Student: The site has a phenylalanine sitting in a loop, close to a methionine on a helix. What protein is this, and what are we setting against it?

Tutor: It is a HEPN domain-containing protein from Adlercreutzia, possibly just one domain, and the binder is a 74-residue helical minibinder. Every structure and outcome here is a computational prediction, judged at the interface rather than measured.

Student: Here is the target: MNSDPDYLGGQASFHAQQRAEKYAKAVALEVLGSYGRTHQIDDLIEAVAQAKEIEVPEEILDHAAQLSAYVTMARYPAGFEISAEDAREAIAYSDEVVGFLVDIGFGKILGMEGE

And the starting binder: SPESAAERELRLLAELASGFSPRAKRGYFTVLEKRVEKAESPEELERLRQKARALFANDPELQDRFEEVLEARQ

In silico complex, binder last:
């Protein structure tokens, strides 16, 4: 029953978004001392970037927003199924977003601040 | 008459979407647009139309743009 490829895609998309959200909150706590009440990854990225006077590539913010849309659609009863292709995209966006978050938030600590 | 389950779900989606930023709405538009391109039936297209109406209830421009996406599918 849960072997439907689209059902598995929803789980993968959810985990991809959860990973990115956890990193965004961790970076916001480190940089800002809090993340407030928002669960929107793009808002957290913008807030951290603003505090550090870093410009955020527009595609990073757009991909973070698409990542959140996948989760809302997958978990909301009126939503739609997430395909395997959508899940692969969500995973790629999650990796990209997490990489950016690490660079702007922890780069100095890790000695990996982006160039 | 009491609201159907489907009507309630669409209303709750519209309430959630009322707090979305323009970028969040664009993210949803992009995801829905991909589903229109892959839709295999008129019934699926109609469900996507109803979701878009709920998501963009307070954004007539996005509603109109989504209708254009649906029309291009024909």
């Amino acid at each position: 029953m849960n072997s439907d490829p689209d059902y598995l895609g929803g789980q993968a998309s959810f985990h991809a978004q959860q990973r990115a959200e956890k990193y965004a909150k961790a970076v916001a706590l480190e940089v800002l001392g809090s993340y407030g009440r928002t669960h929107q990854i793009d808002d957290l990225i913008e807030a951290v970037a603003q505090a550090k006077e870093i410009e955020v590539p527009e595609e990073i913010l757009d991909h973070a927003a698409q990542l959140s849309a996948y989760v809302t659609m997958a978990r909301y009863p009126a939503g739609f199924e997430i395909s395997a292709e959508d899940a692969r995209e969500a995973i790629a966006y999650s990796d990209e977003v997490v990489g950016f978050l690490v660079d702007i938030g922890f780069g100095k600590i890790l000695g990996m601040e982006g160039e | 008459s009491p609201e159907s389950a489907a009507e309630r779900e669409l209303r709750l989606l519209a309430e959630l979407a009322s707090g979305f930023s323009p970028r969040a709405k664009r993210g949803y538009f992009t995801v829905l647009e991909k589903r229109v391109e892959k839709a295999e039936s008129p019934e699926e297209l109609e469900r996507l139309r109803q979701k878009a109406r709920a998501l963009f209830a307070n954004d007539p421009e996005l509603q109109d743009r989504f209708e254009e996406v649906l029309e291009a599918r024909q």

How do they meet?

Tutor: Binder helix 1 lies against the target loop at Y76 to A78. Helix 2 runs from the target's acidic D42, E46, E58 and D62, past M73 and F80, to E85 and E89. Helix 3 also reaches the loop. Each mutant is made from the incumbent, the best design so far, and compared with it.

Student: What does L10I do?

Tutor: Computed binding holds about level. Neither side chain makes a lasting target contact from this spot on helix 1, so the starting design stays.

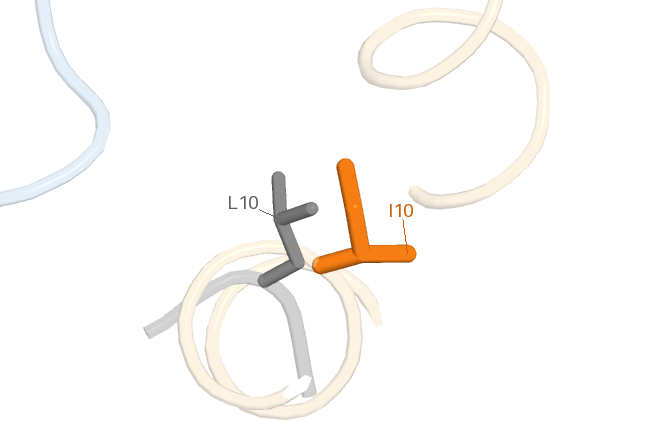
L10I, with no target residue near enough to draw; close-ups show old side chains in gray, new ones in orange and target residues in blue. The close-ups each come from a single predicted structure, whose polar contacts are dashed; the text counts only contacts that most of the models share.

Student: And K51M, on helix 3?

Tutor: It is predicted to boost binding and becomes the incumbent. Lysine hydrogen-bonded to the backbone of target A78 and lay against G79 and F80. Methionine gives up that bond and nestles against target M73 and F80, a greasy pair that probably prefers an uncharged neighbour.

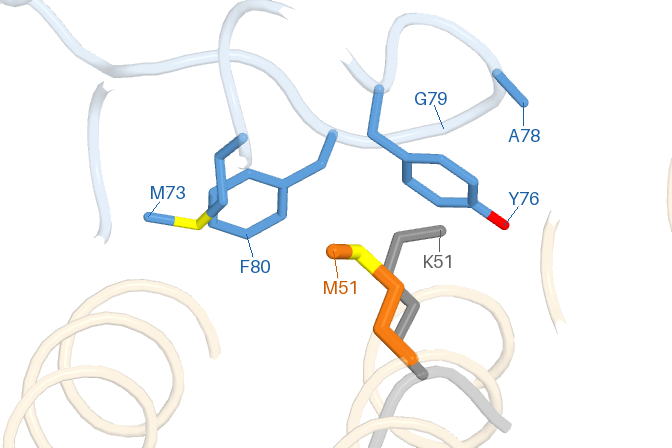
K51M beside target M73, A78, G79 and F80.

Student: What about R23E+K38Y?

Tutor: Computed binding goes down sharply, and the mutant cannot be placed on the target with confidence. These helix 2 residues formed salt bridges, R23 with target E58 and D62, K38 with target E85 and D86. Both positive charges vanish, and glutamate would face acids that likely repel it, though the two effects cannot be separated.

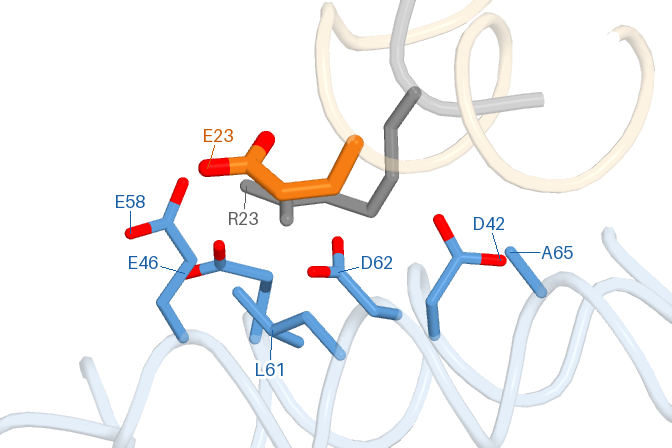
R23E among target D42, E46, E58 and D62.

Student: How does G27F+K38Y fare?

Tutor: It underperforms in silico. On helix 2, phenylalanine rests on target Q66 and A69, which glycine only grazed, but Y38 replaces two salt bridges with no lasting contact. Binder T30 and V31 also lose target Q66. Lost charge, crowding or both could be responsible.

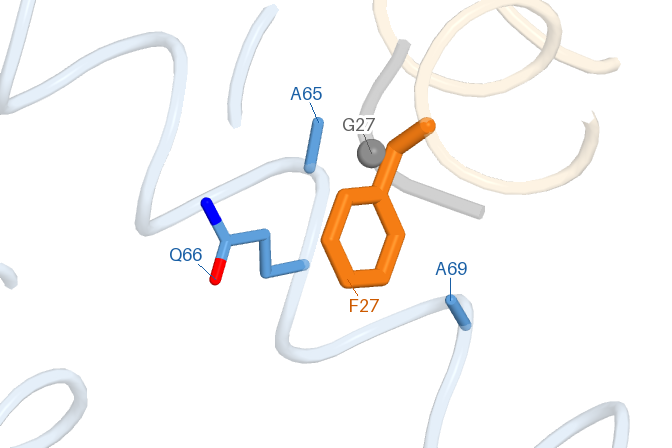
G27F next to target A65, Q66 and A69.

Student: And R26Y+M51Q?

Tutor: By the model, it is less likely to bind. Tyrosine loses the salt bridge from helix 2 to target D62 and finds no substitute. Glutamine keeps target M73 and F80 and restores the bond to the A78 backbone. The missing bridge is a plausible cause, but so is a polar group on a greasy patch.

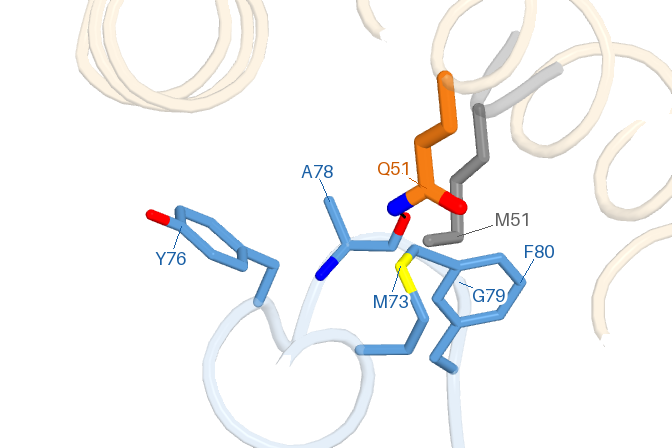
M51Q near target M73, A78 and F80.

Student: What happens with R35K?

Tutor: Computed binding goes up, and this is the new incumbent. Like arginine, lysine reaches from helix 2 to target F80 and the E81 backbone. It adds a salt bridge to target D86, which binder K38 relinquishes. The shorter side chain may place its charge better.

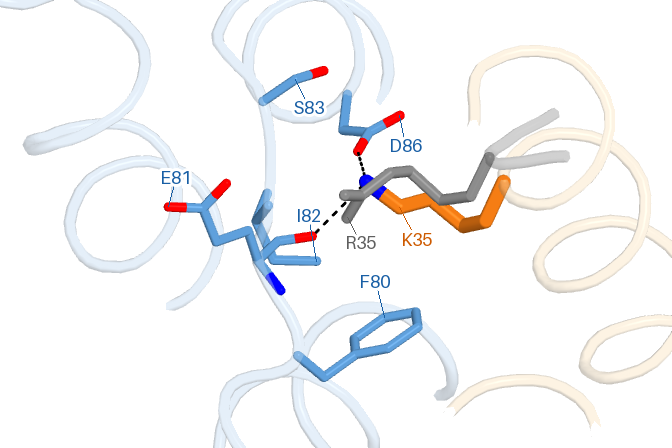
R35K with target F80, E81 and D86.

Student: How about G27A+K34R?

Tutor: The pair outperforms in silico by a wide margin and is carried forward. Alanine sits against target A65 and Q66, which glycine hardly reached, and generally steadies a helix. Further along helix 2, R34 keeps lysine's salt bridge to target E89 but drops its hydrogen bond to Q66. Binder V31 also gains target F80. A snugger fit is plausible, though neither change can take the credit alone.

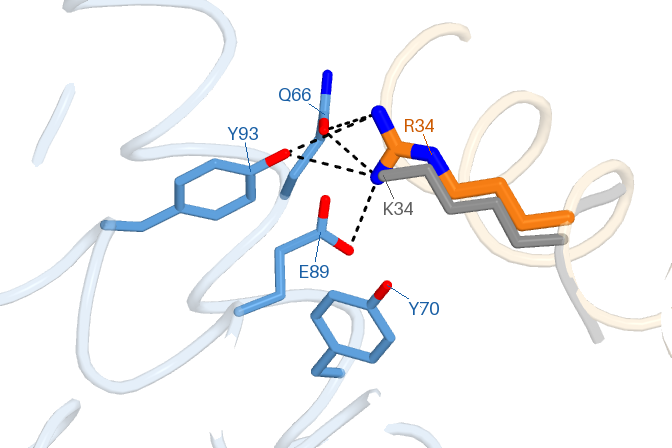
K34R near target Q66, Y70, E89 and Y93.

Student: What of A6R+A24Y?

Tutor: Predicted binding is essentially unchanged, so the incumbent stays. Neither alanine had a steady partner. R6, on helix 1, now bonds to the backbone of target A78, and Y24, on helix 2, leans on target Q40 and A65. Meanwhile binder R23 trades target E46 for D62. Gains and losses may cancel.

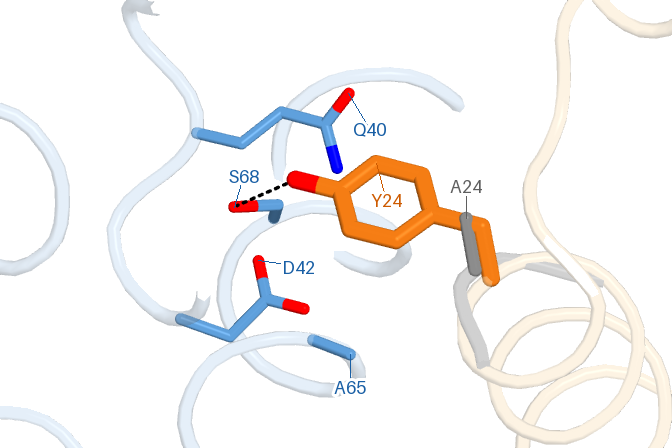
A24Y beside target Q40, D42, A65 and S68.

Student: And L13M?

Tutor: The model finds it about as likely to bind, and it is not kept. From helix 1, methionine retains leucine's contact with target Y76 and adds M73. However, binder Y28 loses target T72 and binder V31 loses M73, perhaps offsetting that.

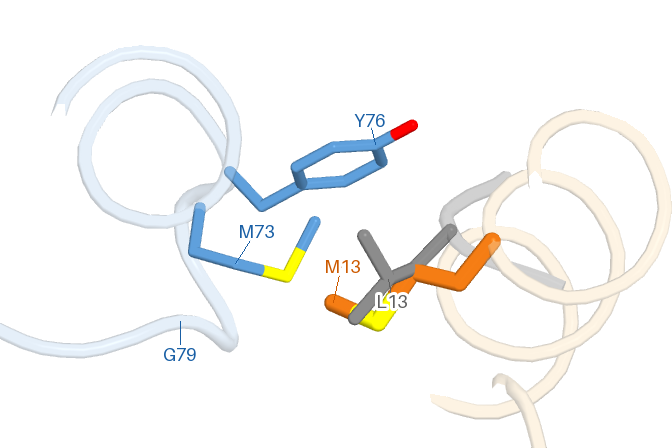
L13M near target M73, Y76 and G79.

Student: What does L16I+R23H+V31A give?

Tutor: It is predicted to diminish binding greatly. Position 16 was only at the fringe of target T72 and Y76. Histidine hydrogen-bonds to target E58 and D62, but arginine's salt bridges are gone. V31, midway along helix 2, touched target Q66, Y70, M73 and F80, whereas alanine keeps only M73. Either of those two losses could be costly.

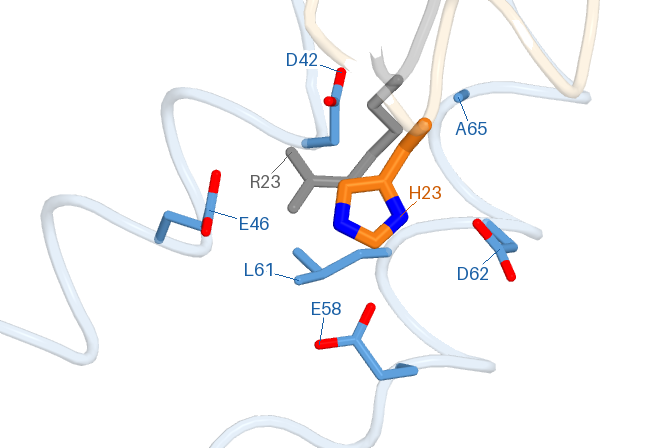
R23H among target D42, E46, E58 and D62.

Student: And A6R+E9S+T30A?

Tutor: This mutant is more likely to bind, by the model, and takes over as incumbent. R6 again bonds to the target's A78 backbone. Nearby on helix 1, serine touches target Y76, P77 and A78, where glutamate touched only Y76. On helix 2, alanine all but gives up threonine's contact with target Q66. Helix 1 may sit better on the loop, and shedding a negative charge may suit this acidic target, but no change is isolated.

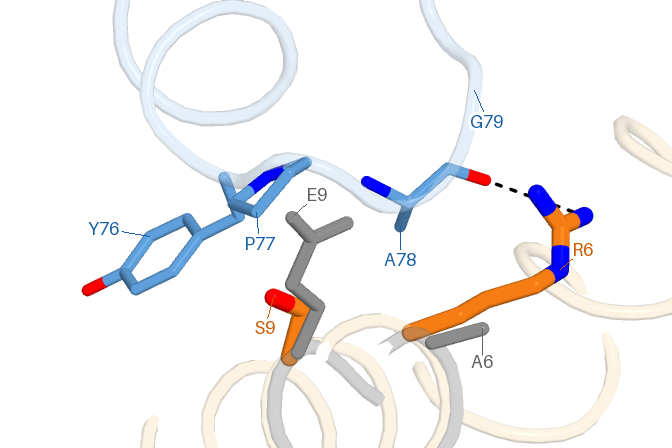
E9S and A6R along target Y76, P77, A78 and G79.

Student: What does A24Y do alone?

Tutor: Computed binding goes down. Tyrosine reaches target Q40 and A65, which alanine did not, while binder R23 again exchanges target E46 for D62. The ring may disturb its neighbour, so extra contact need not help.

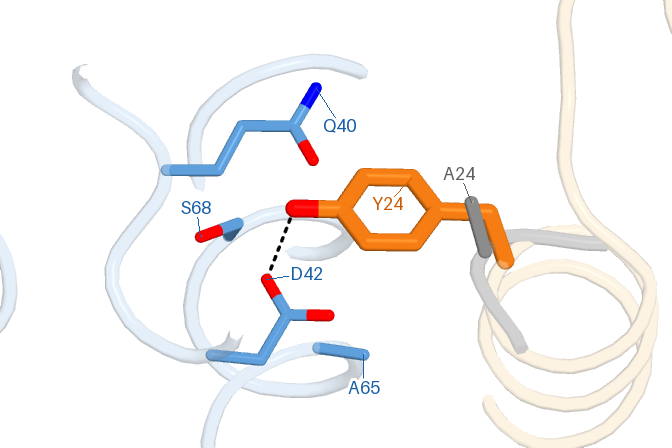
A24Y with target Q40, D42, A65 and S68.

Student: And V31A alone?

Tutor: It underperforms badly in silico. Valine fitted among target Q66, Y70, M73 and F80, while alanine merely brushes Q66. Removing two methyl groups probably leaves a hollow in the middle of the interface.

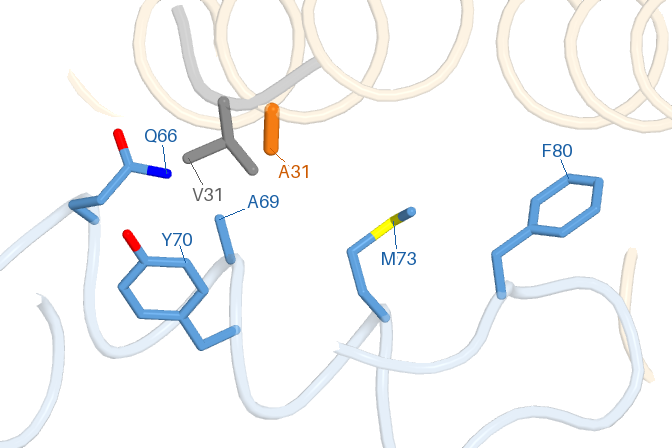
V31A amid target Q66, Y70, M73 and F80.

Student: How does A24Y+P42R+R47N do?

Tutor: The model makes it less likely to bind. Y24 lands on target Q40 and A65 as before, and binder R23 again loses target E46. On helix 3, position 42 has no steady contact either way, and asparagine loses arginine's touch on target G79. Given its showing alone, A24Y may be explanation enough.

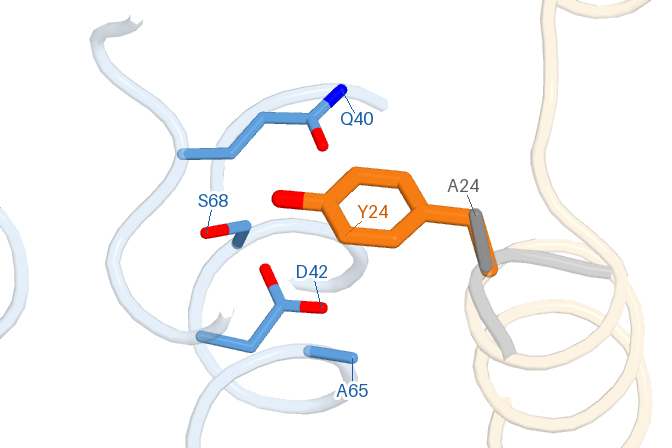
A24Y near target Q40, D42, A65 and S68.

Student: What about A30I?

Tutor: Computed binding barely moves, and the incumbent stays. Both side chains only skim target Q66, so the added bulk seems to find nothing to fill.

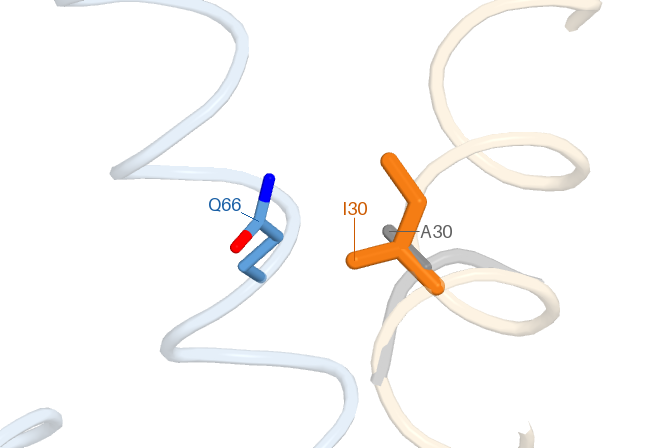
A30I next to target Q66.

Student: And R23G?

Tutor: Predicted binding goes down steeply. Arginine lay along target L61 and A65 and formed salt bridges with D42 and E46. Glycine keeps none of this and may also loosen the helix. With the earlier glutamate and histidine mutants, that suggests a long, positive side chain belongs here.

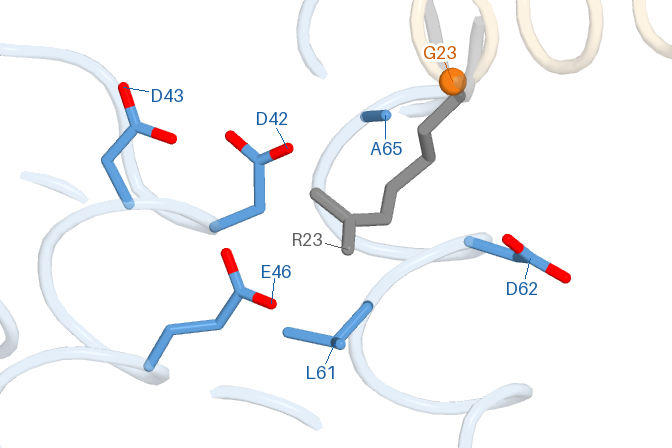
R23G facing target D42, E46, L61 and A65.

Student: What comes of R6Y+M51V?

Tutor: It performs on a par in silico and is not adopted. Tyrosine still touches target A78, without the backbone bond. Valine keeps target M73 but loses A78 and F80. New hydrogen bonds from binder S9 and R47 to the target loop may compensate, but the contacts don't settle it.

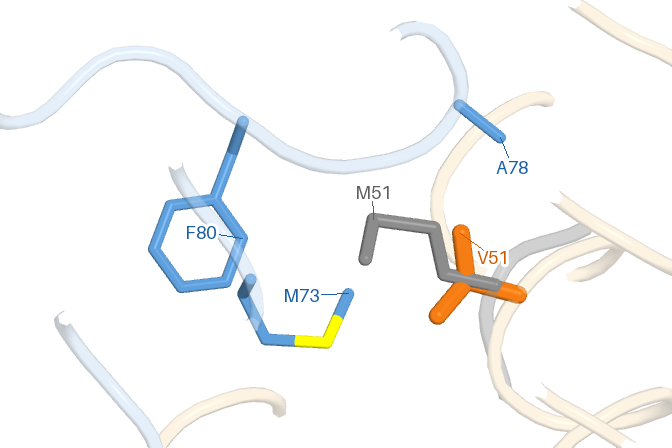
M51V beside target M73, A78 and F80.

Student: And A24Y+Y28H+R47N?

Tutor: That combination is predicted to diminish binding. Y24 meets target Q40, A65 and S68, and binder R23 once more loses target E46. On helix 2, histidine keeps tyrosine's contacts with target A69 and M73 but not T72. N47 still touches target G79. With A24Y present, the other two cannot be judged.

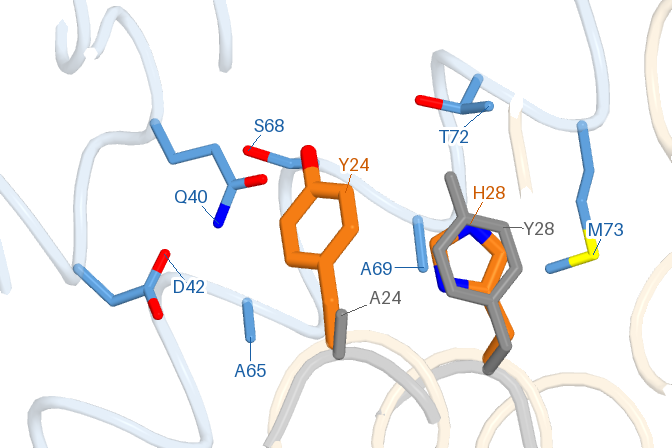
Y28H and A24Y near target Q40, A65, A69, T72 and M73.

Student: Which design comes out best overall?

Tutor: The one carrying A6R+E9S+G27A+T30A+K34R+R35K+K51M. It far outperforms the start in silico, and its predicted interface is confident.

Its sequence is: SPESARERSLRLLAELASGFSPRAKRAYFAVLERKVEKAESPEELERLRQMARALFANDPELQDRFEEVLEARQ

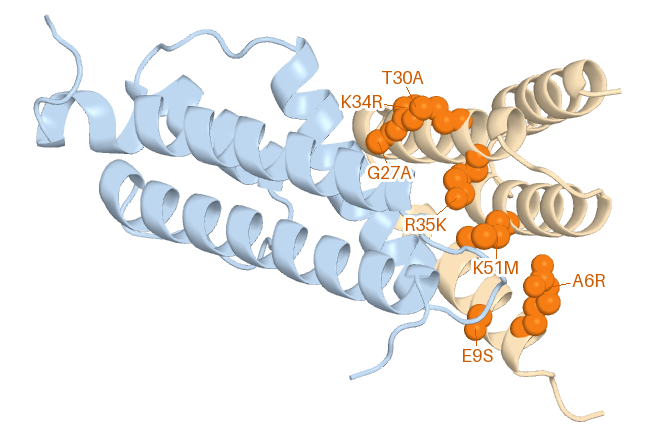
The final complex, with the target pale blue, the binder pale orange and side chains that differ from the start as orange spheres.

Student: So what does this target want from a binder?

Tutor: The predictions favor a hydrophobic centre flanked by positive charges. The clearest needs are binder V31, filling the space by target Y70, M73 and F80, and binder R23, reaching the acids around target D42 and E46. Binder position 51 does better with methionine than lysine against target M73, and position 35 with lysine than arginine near target D86.

With less certainty, they favor positive residues at binder 26, 34 and 38, facing target D62, E89 and E85, alanine at 27, and R6 with a small S9 along the target loop. Binder positions 10, 13 and 30 tolerate the swaps tried. Avoid shrinking V31, removing R23's charge or putting a bulky ring beside it at 24.